Mutating a minibinder against a Roseobacteraceae thioesterase

The binder covered the edge of a β-sheet on a Roseobacteraceae thioesterase, together with a neighboring helix and nearby loops. This surface mixed hydrophobic and charged side chains with exposed backbone.

Target: MHGHMHNAAYLSYFEGAISDFLRQVGLSSEFAPDGAFVYHVRKAGVTFEAPTRYEDKIQIFCAPGHLGRSSLRFDGRFLGADGDLRATADVVWICVDRSTGTPCNLPDIVRDGLAPYLTASGPS

Starting binder, 86 residues: MIEELTEHINEKAAKKGRKAAEYPLKGGPVLIIVLTKMPKGRYDADVYLQFPNNPNVGMALAEYRNMSRKQAIRAIREVLEKYLLQ

Folding the sequences together gives this model.
């Protein structure tokens, strides 16, 4: 127990990383807690790849992984000092219209703002 | 210069199994390329951007999977050209 990061710690760090990502790409205001849209967590998960102690230096890198109609998934990678993968995380948010309390389409500004950051892949 | 940087990360990854290379960018962000030697002579690469105001947090930019050594060299060169020369 002592010296290992718990699921809650990883998810807490990931939540902070998502906030920093959104600020960096200029979308923080679209996720303001008093805005017209509320984002609820539908699911969250962590996969442990290697042991990580609380005192370890860990870098967290995130990106949108999927943009659905009303849902979006953020993916996160937790790296040790030499670039080794310690954990991955994912969280799915559902866009809910605050006035109706029901799921709704991702706002265009959110969809268009996040789309460029979907992770590119392929051989070179 | 790009060729030298490309050769460096590829040589280190081939020799040590993995190399995380950092490239400071104009404005303060740091580009990070992690190149990993996989079984059967294949390579994976992951490209990240470390935020200027929080060195422990950043974004994932690209991933490359199941590359030959030649493909990895080309991919790394292209990444460095895209981000380091901007």
């Amino acid at each position: 127990m002592h010296g290992h990061m718990h699921n809650a710690a990883y998810l807490s760090y990931f939540e902070g990383a998502i906030s920093d990502f959104l600020r960096q790409v200029g979308l923080s205001s679209e996720f303001a807690p008093d805005g017209a849209f509320v984002y609820h967590v539908r699911k969250a998960g962590v996969t442990f790849e290697a042991p990580t102690r609380y005192e370890d230096k860990i870098q967290i890198f995130c990106a949108p992984g999927h943009l659905g109609r009303s849902s979006l998934r953020f993916d996160g990678r937790f790296l040790g000092a030499d670039g080794d993968l310690r954990a991955t995380a994912d969280v799915v948010w559902i866009c809910v219209d605050r006035s109706t309390g029901t799921p709704c389409n991702l706002p265009d500004i959110v969809r268009d703002g996040l789309a460029p950051y979907l992770t590119a892949s392929g051989p070179s | 210069m790009i060729e030298e940087l490309t050769e460096h990360i590829n040589e280190k990854a081939a020799k040590k199994g993995r190399k995380a290379a950092e490239y400071p960018l104009k404005g303060g962000p740091v580009l990070i390329i992690v190149l990993t030697k996989m079984p059967k002579g294949r390579y994976d690469a992951d490209v990240y951007l470390q935020f200027p105001n929080n060195p422990n947090v950043g974004m994932a930019l690209a991933e490359y999977r199941n590359m030959s050594r030649k493909q990895a060299i080309r991919a790394i060169r292209e990444v460095l050209e895209k981000y380091l020369l901007q």

The structures were predicted, and every verdict on binding was computed from them rather than measured.

In the starting model, the binder's fourth strand paired with the target's backbone at I60 and C62. All mutations were in the binder, and each mutant was compared with the baseline, the best design up to that point.

Mutant 1. V57L/A62Y altered the fourth strand, where V57 rested on target A17 and D20, and A62 grazed target T119 and A120. In the model, the binder became no more or less sticky. Leucine additionally reached target I60, and tyrosine covered target A120, G122 and P123, but binder N54 lost its hydrogen bond to target D20. Gains and losses may have cancelled, and neither mutation was kept.

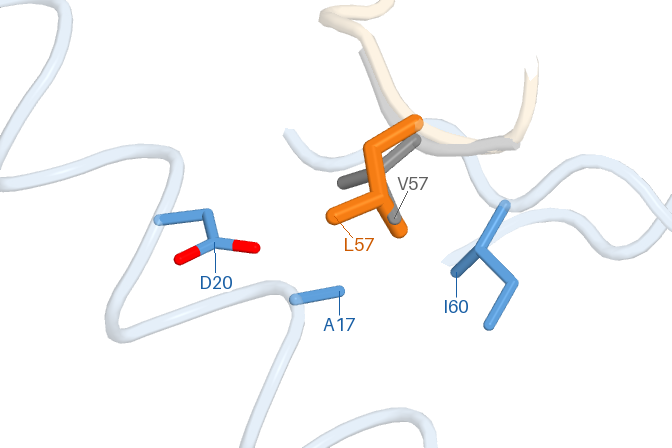
V57L beside target A17, D20 and I60, with the old side chain gray, the new one orange and target residues blue. Dashes in these pictures mark polar contacts in a single prediction; the discussion ignores those that don't recur across predictions.

Mutant 2. V57L/R65E repeated the leucine and reversed a loop charge lying near the positive target R77. Predicted affinity sank far below the baseline. Glutamate found no steady partner, while binder R18 and N54 lost their bonds to target D82 and D20. Removing a repulsion should have helped, so the harm may have been indirect.

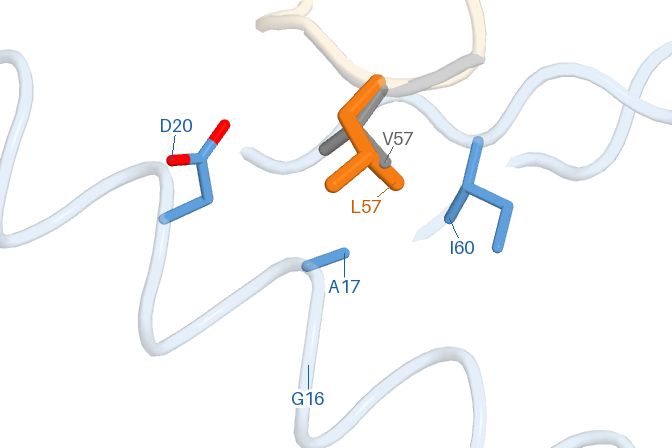
V57L with target G16, A17, D20 and I60.

Mutant 3. Y48N/V57L combined that leucine with replacement of a third-strand tyrosine, which lay across target F61, R77 and L79 and hydrogen-bonded to the arginine. The prediction was strongly unfavorable, and the binder could not be placed reliably. Since leucine had been tolerated in mutant 1, suspicion fell on asparagine, small and polar for this largely hydrophobic patch.

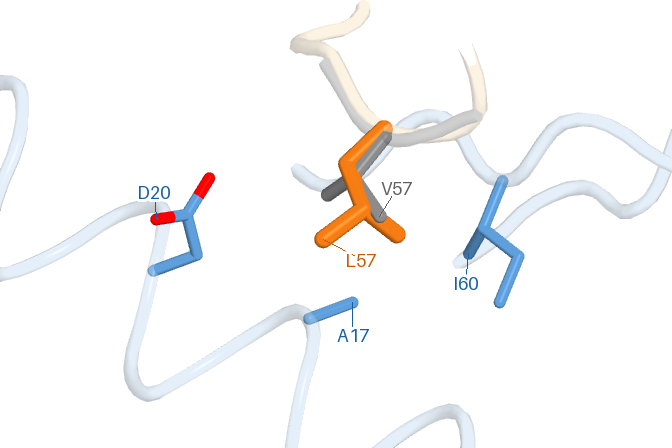
V57L with target A17, D20 and I60.

Mutant 4. F51M/M59D replaced a loop ring resting on target D20, F21 and Q24, and a fourth-strand methionine touching target F21 and Y117. The pair appeared to impair predicted binding severely, leaving no trustworthy arrangement of the complex. Burying aspartate among aromatic rings would be costly, although losing the binder's own ring may also have mattered.

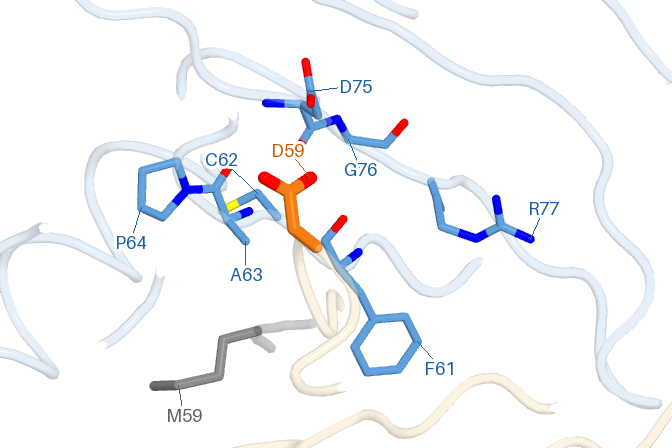
M59D, laid onto the earlier design's pose, near target F61, C62, A63 and R77.

Mutant 5. F51Y/A60I added a hydroxyl to that ring and enlarged a fourth-strand alanine held only by backbone bonding to target C62. The result was an improvement in predicted binding, and this mutant became the baseline. Isoleucine kept the bond and packed against target F61, C62, A63, R77 and T119, plausibly filling vacant space. Tyrosine lay on target D20 and Q24. Binder E63 replaced binder D46 as the salt-bridge partner of target R77, and binder R18 lost its bridge. The two mutations' shares remained unresolved.

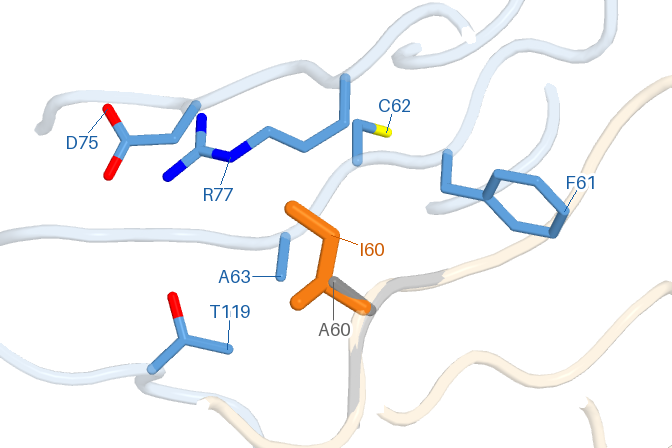
A60I among target F61, C62, A63, D75, R77 and T119.

Mutant 6. R18Y/Y48L changed a first-strand arginine touching target D84 and the tyrosine spanning target F61, R77 and L79. The binder was predicted to be neither more nor less potent, and the baseline stood. Leucine retained only target F61, and the new tyrosine brushed target D82 and G83. Fresh bonds from binder K19 to target Q59 and D82 may have compensated.

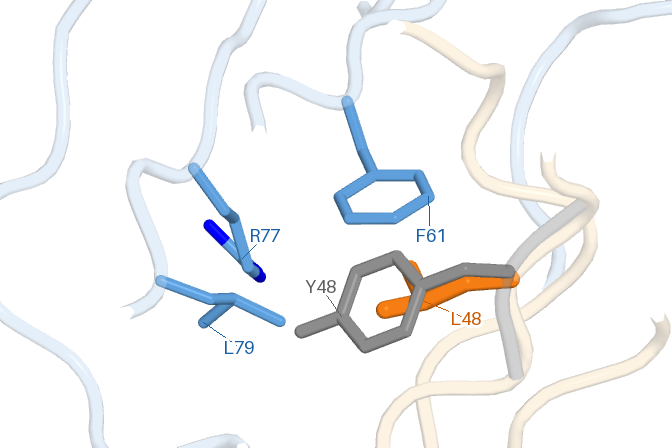
Y48L with target F61, R77 and L79.

Mutant 7. Y48D/V57M replaced the same tyrosine and the valine lying on target A17, D20 and I60. The modelled binder became far less sticky. Aspartate bridged to target R77 but lost target L79, and methionine lost target I60. The salt bridge was perhaps poor payment for placing a charge against target F61.

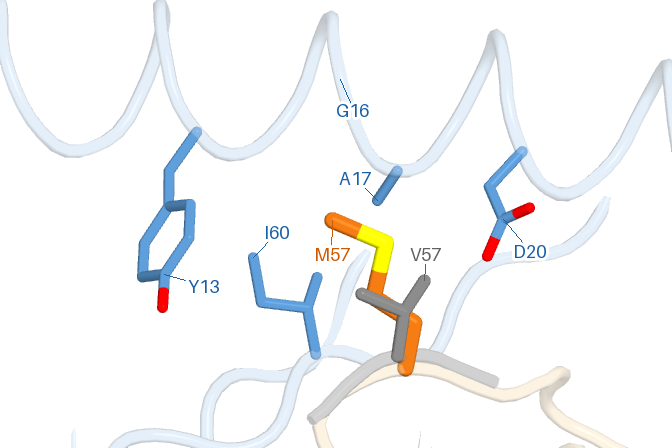
V57M with target Y13, G16, A17, D20 and I60.

Mutant 8. V34Y/E63D enlarged a second-strand valine that skimmed target G83 and shortened the glutamate paired with target R77. Predicted affinity stayed roughly level, so neither was retained. Aspartate preserved the salt bridge, suggesting that charge mattered more than length. Tyrosine packed on target L79 and G83 without evident net benefit.

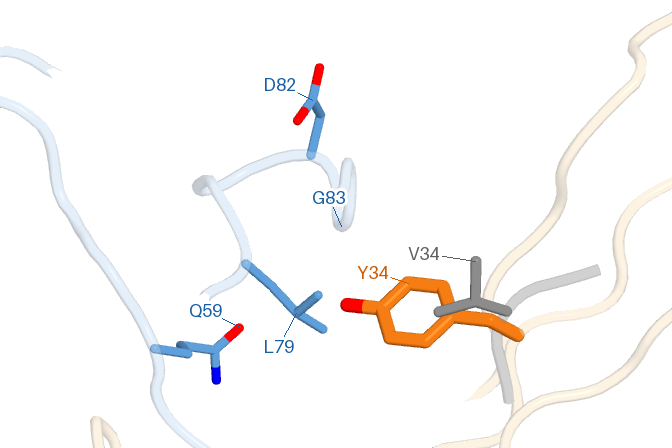
V34Y with target Q59, L79, D82 and G83.

Mutant 9. Y48F/Y51F removed the hydroxyls from the ring over target F61, R77 and L79 and the ring over target D20 and Q24. The computed effect was unfavorable. Both rings kept their partners, and F51 added target F21, although binder V57 slipped off target D20. A hydroxyl may have suited the polar surroundings, but the contacts offered no clear explanation.

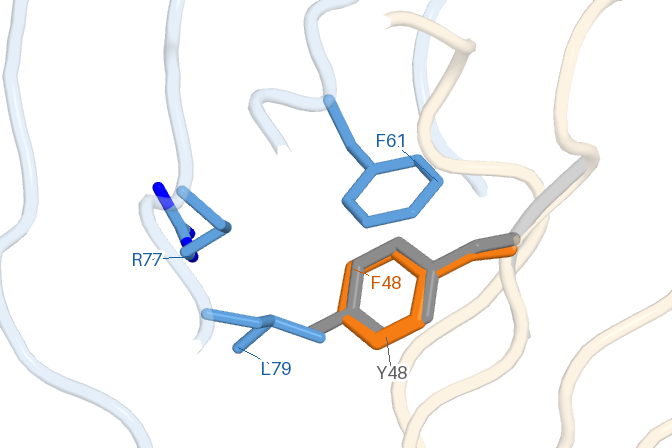
Y48F with target F61, R77 and L79.

Mutant 10. Y48V/E63A shrank the tyrosine and glutamate that both contacted target R77. These mutations appeared to impair binding in the model. Valine reached only target F61, alanine gave up the salt bridge, and binder I32 left target F61. Binder D46 resumed bridging to target R77, apparently too little to offset these losses.

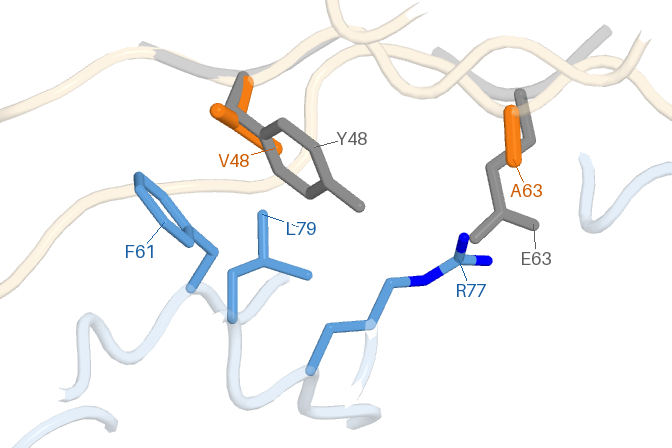
E63A/Y48V with target F61, R77 and L79.

Mutant 11. K15R/N53D changed a first-helix lysine and a loop asparagine, neither in steady contact with the target. No real shift in predicted binding followed, and the baseline was unchanged. Arginine remained unengaged, while aspartate formed a salt bridge with target R23 and a hydrogen bond with target Q24. Such bonds may barely repay the water they displace.

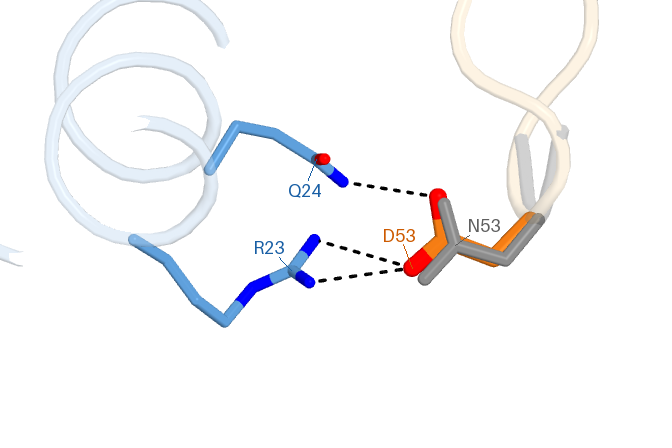
N53D with target R23 and Q24.

Mutant 12. Y51R/G58D replaced the ring on target D20 and Q24 and the glycine whose backbone paired with target I60 and C62. The binder was predicted to be much less potent, and its position became uncertain. A charged side chain in place of glycine could have crowded the strand pairing, though arginine also sacrificed aromatic packing.

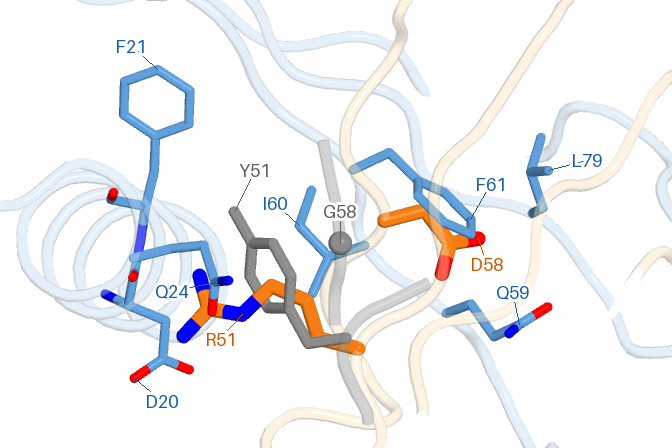
G58D/Y51R, laid onto the earlier design's pose, near target D20, F21, Q24, I60 and F61.

Mutant 13. Y48M/N56L altered the tyrosine over target F61, R77 and L79 and a loop asparagine backbone-bonded to target I60. The model made the binder less sticky. Leucine kept the backbone bond, whereas methionine touched only target F61. That narrower coverage resembled mutant 6 but lacked its new bonds from binder K19, a possible reason for the difference.

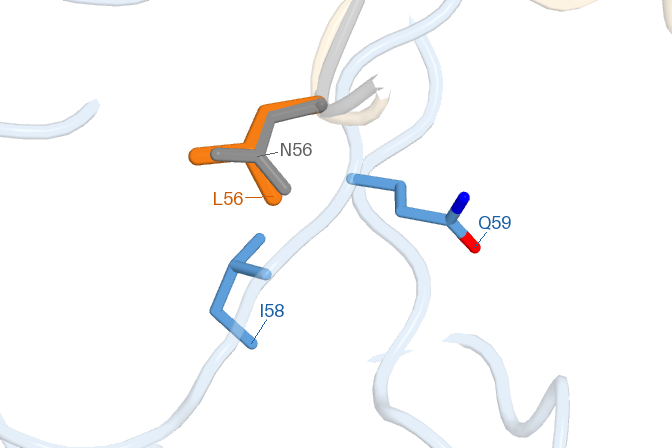
N56L with target I58 and Q59.

Mutant 14. V34S/M59W changed the valine near target G83 and the methionine against target F21 and Y117. Predicted affinity fell far beneath the baseline. Serine made no lasting contact, and tryptophan retained only target F21. Binder P55 lost its bond to target Q59, and binder V57 left target D20, hinting that the bulky ring displaced its neighbors.

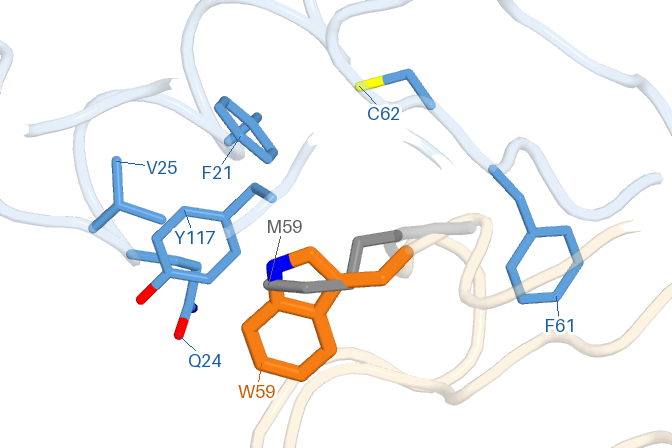
M59W with target F21, Q24, V25, F61, C62 and Y117.

Mutant 15. P55E/N56F replaced adjacent loop residues whose backbones bonded to target Q59 and I60, respectively. The prediction was unfavorable. Both bonds disappeared, phenylalanine settled on target Q24, and binder Y51 left target D20. The loop had probably changed shape, whether through losing the rigid proline or accommodating the ring.

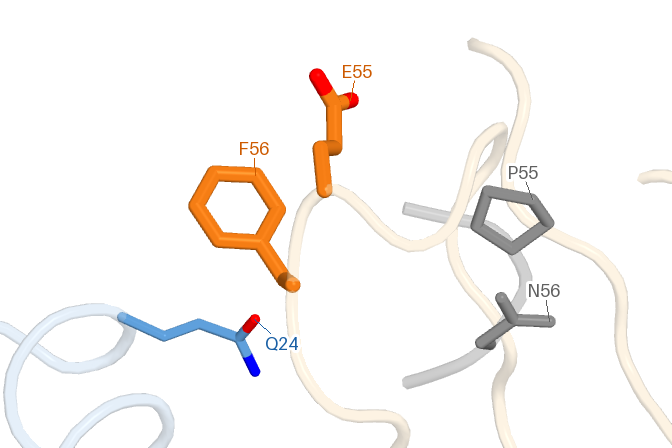
N56F/P55E near target Q24, with the old binder laid onto the new pose.

Mutant 16. A20M/N53D changed a first-strand alanine and the loop asparagine, both without steady target partners. The pair appeared to improve predicted binding and became the baseline. Methionine reached target D82 and G83, binder V34 packed on target G83, and aspartate again engaged target R23 and Q24. Because N53D had brought no gain alongside K15R, methionine's coverage of the target loop was the likelier cause, although it was never tested alone.

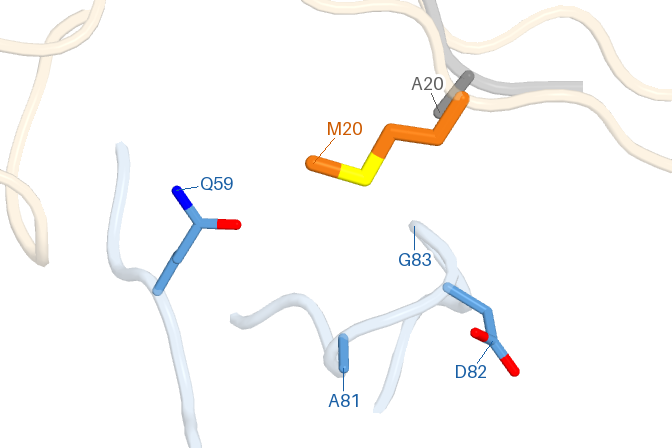
A20M with target Q59, A81, D82 and G83.

Mutant 17. V34G/Y51Q removed the side chain on target G83 and the ring that now covered target D20, F21 and Q24. A steep decline in predicted binding followed. Glycine lost contact, and glutamine kept only target Q24. Binder M20 also left target D82, and binder D53 lost its hydrogen bond, suggesting that the removed side chains had supported their neighbors.

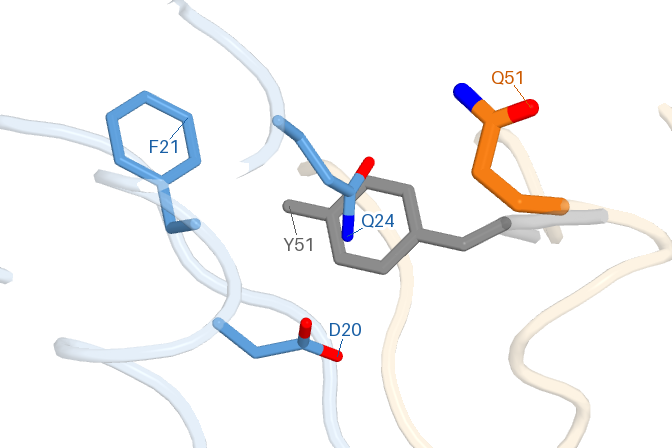
Y51Q with target D20, F21 and Q24.

Mutant 18. L49T/E63A changed a third-strand leucine grazing target F61 and the glutamate that bridged to target R77 and backbone-bonded to target A120 and G122. The binder was predicted to be less potent. Threonine still grazed target F61, but alanine lost all those bonds. As in mutant 10, a substitute bridge from binder D46 seemed insufficient, though threonine's share was unknown.

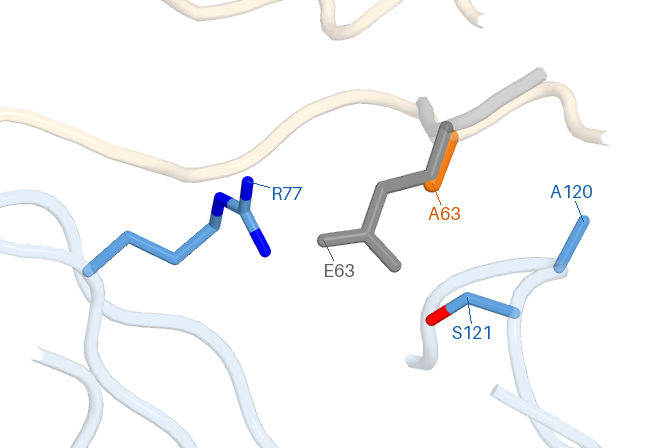
E63A with target R77, A120 and S121.

The best design was mutant 16, carrying A20M/F51Y/N53D/A60I. Its interface was modelled with confidence, and it was predicted to bind far better than the starting binder.

Final binder: MIEELTEHINEKAAKKGRKMAEYPLKGGPVLIIVLTKMPKGRYDADVYLQYPDNPNVGMILAEYRNMSRKQAIRAIREVLEKYLLQ

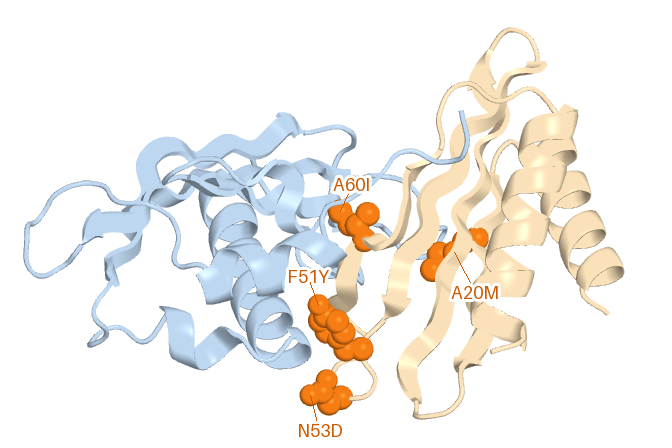
The final complex, with the target pale blue, the binder pale orange and side chains that differ from the start as orange spheres.

The predictions favored a binder that paired with the target's strand edge through P55, N56, G58 and I60, with well-fitted hydrophobic side chains around it. Binder I60 covered the sheet around target F61, M59 met target F21 and Y117, and M20 reached target D82 and G83. Tyrosine suited binder positions 48 and 51, where hydrophobic and polar target residues adjoined, although leucine at 48 was tolerated in one pairing. An acid at binder position 63 was preferred opposite target R77, while D53 had no demonstrated benefit of its own.

Because mutations came in pairs, the warnings remained inferences. The predictions disfavored small polar residues at binder position 48, loss of the ring at 51, remodelling at 55 and 56, aspartate at 58 or 59, tryptophan at 59, very small residues at 34 and glutamate at 65.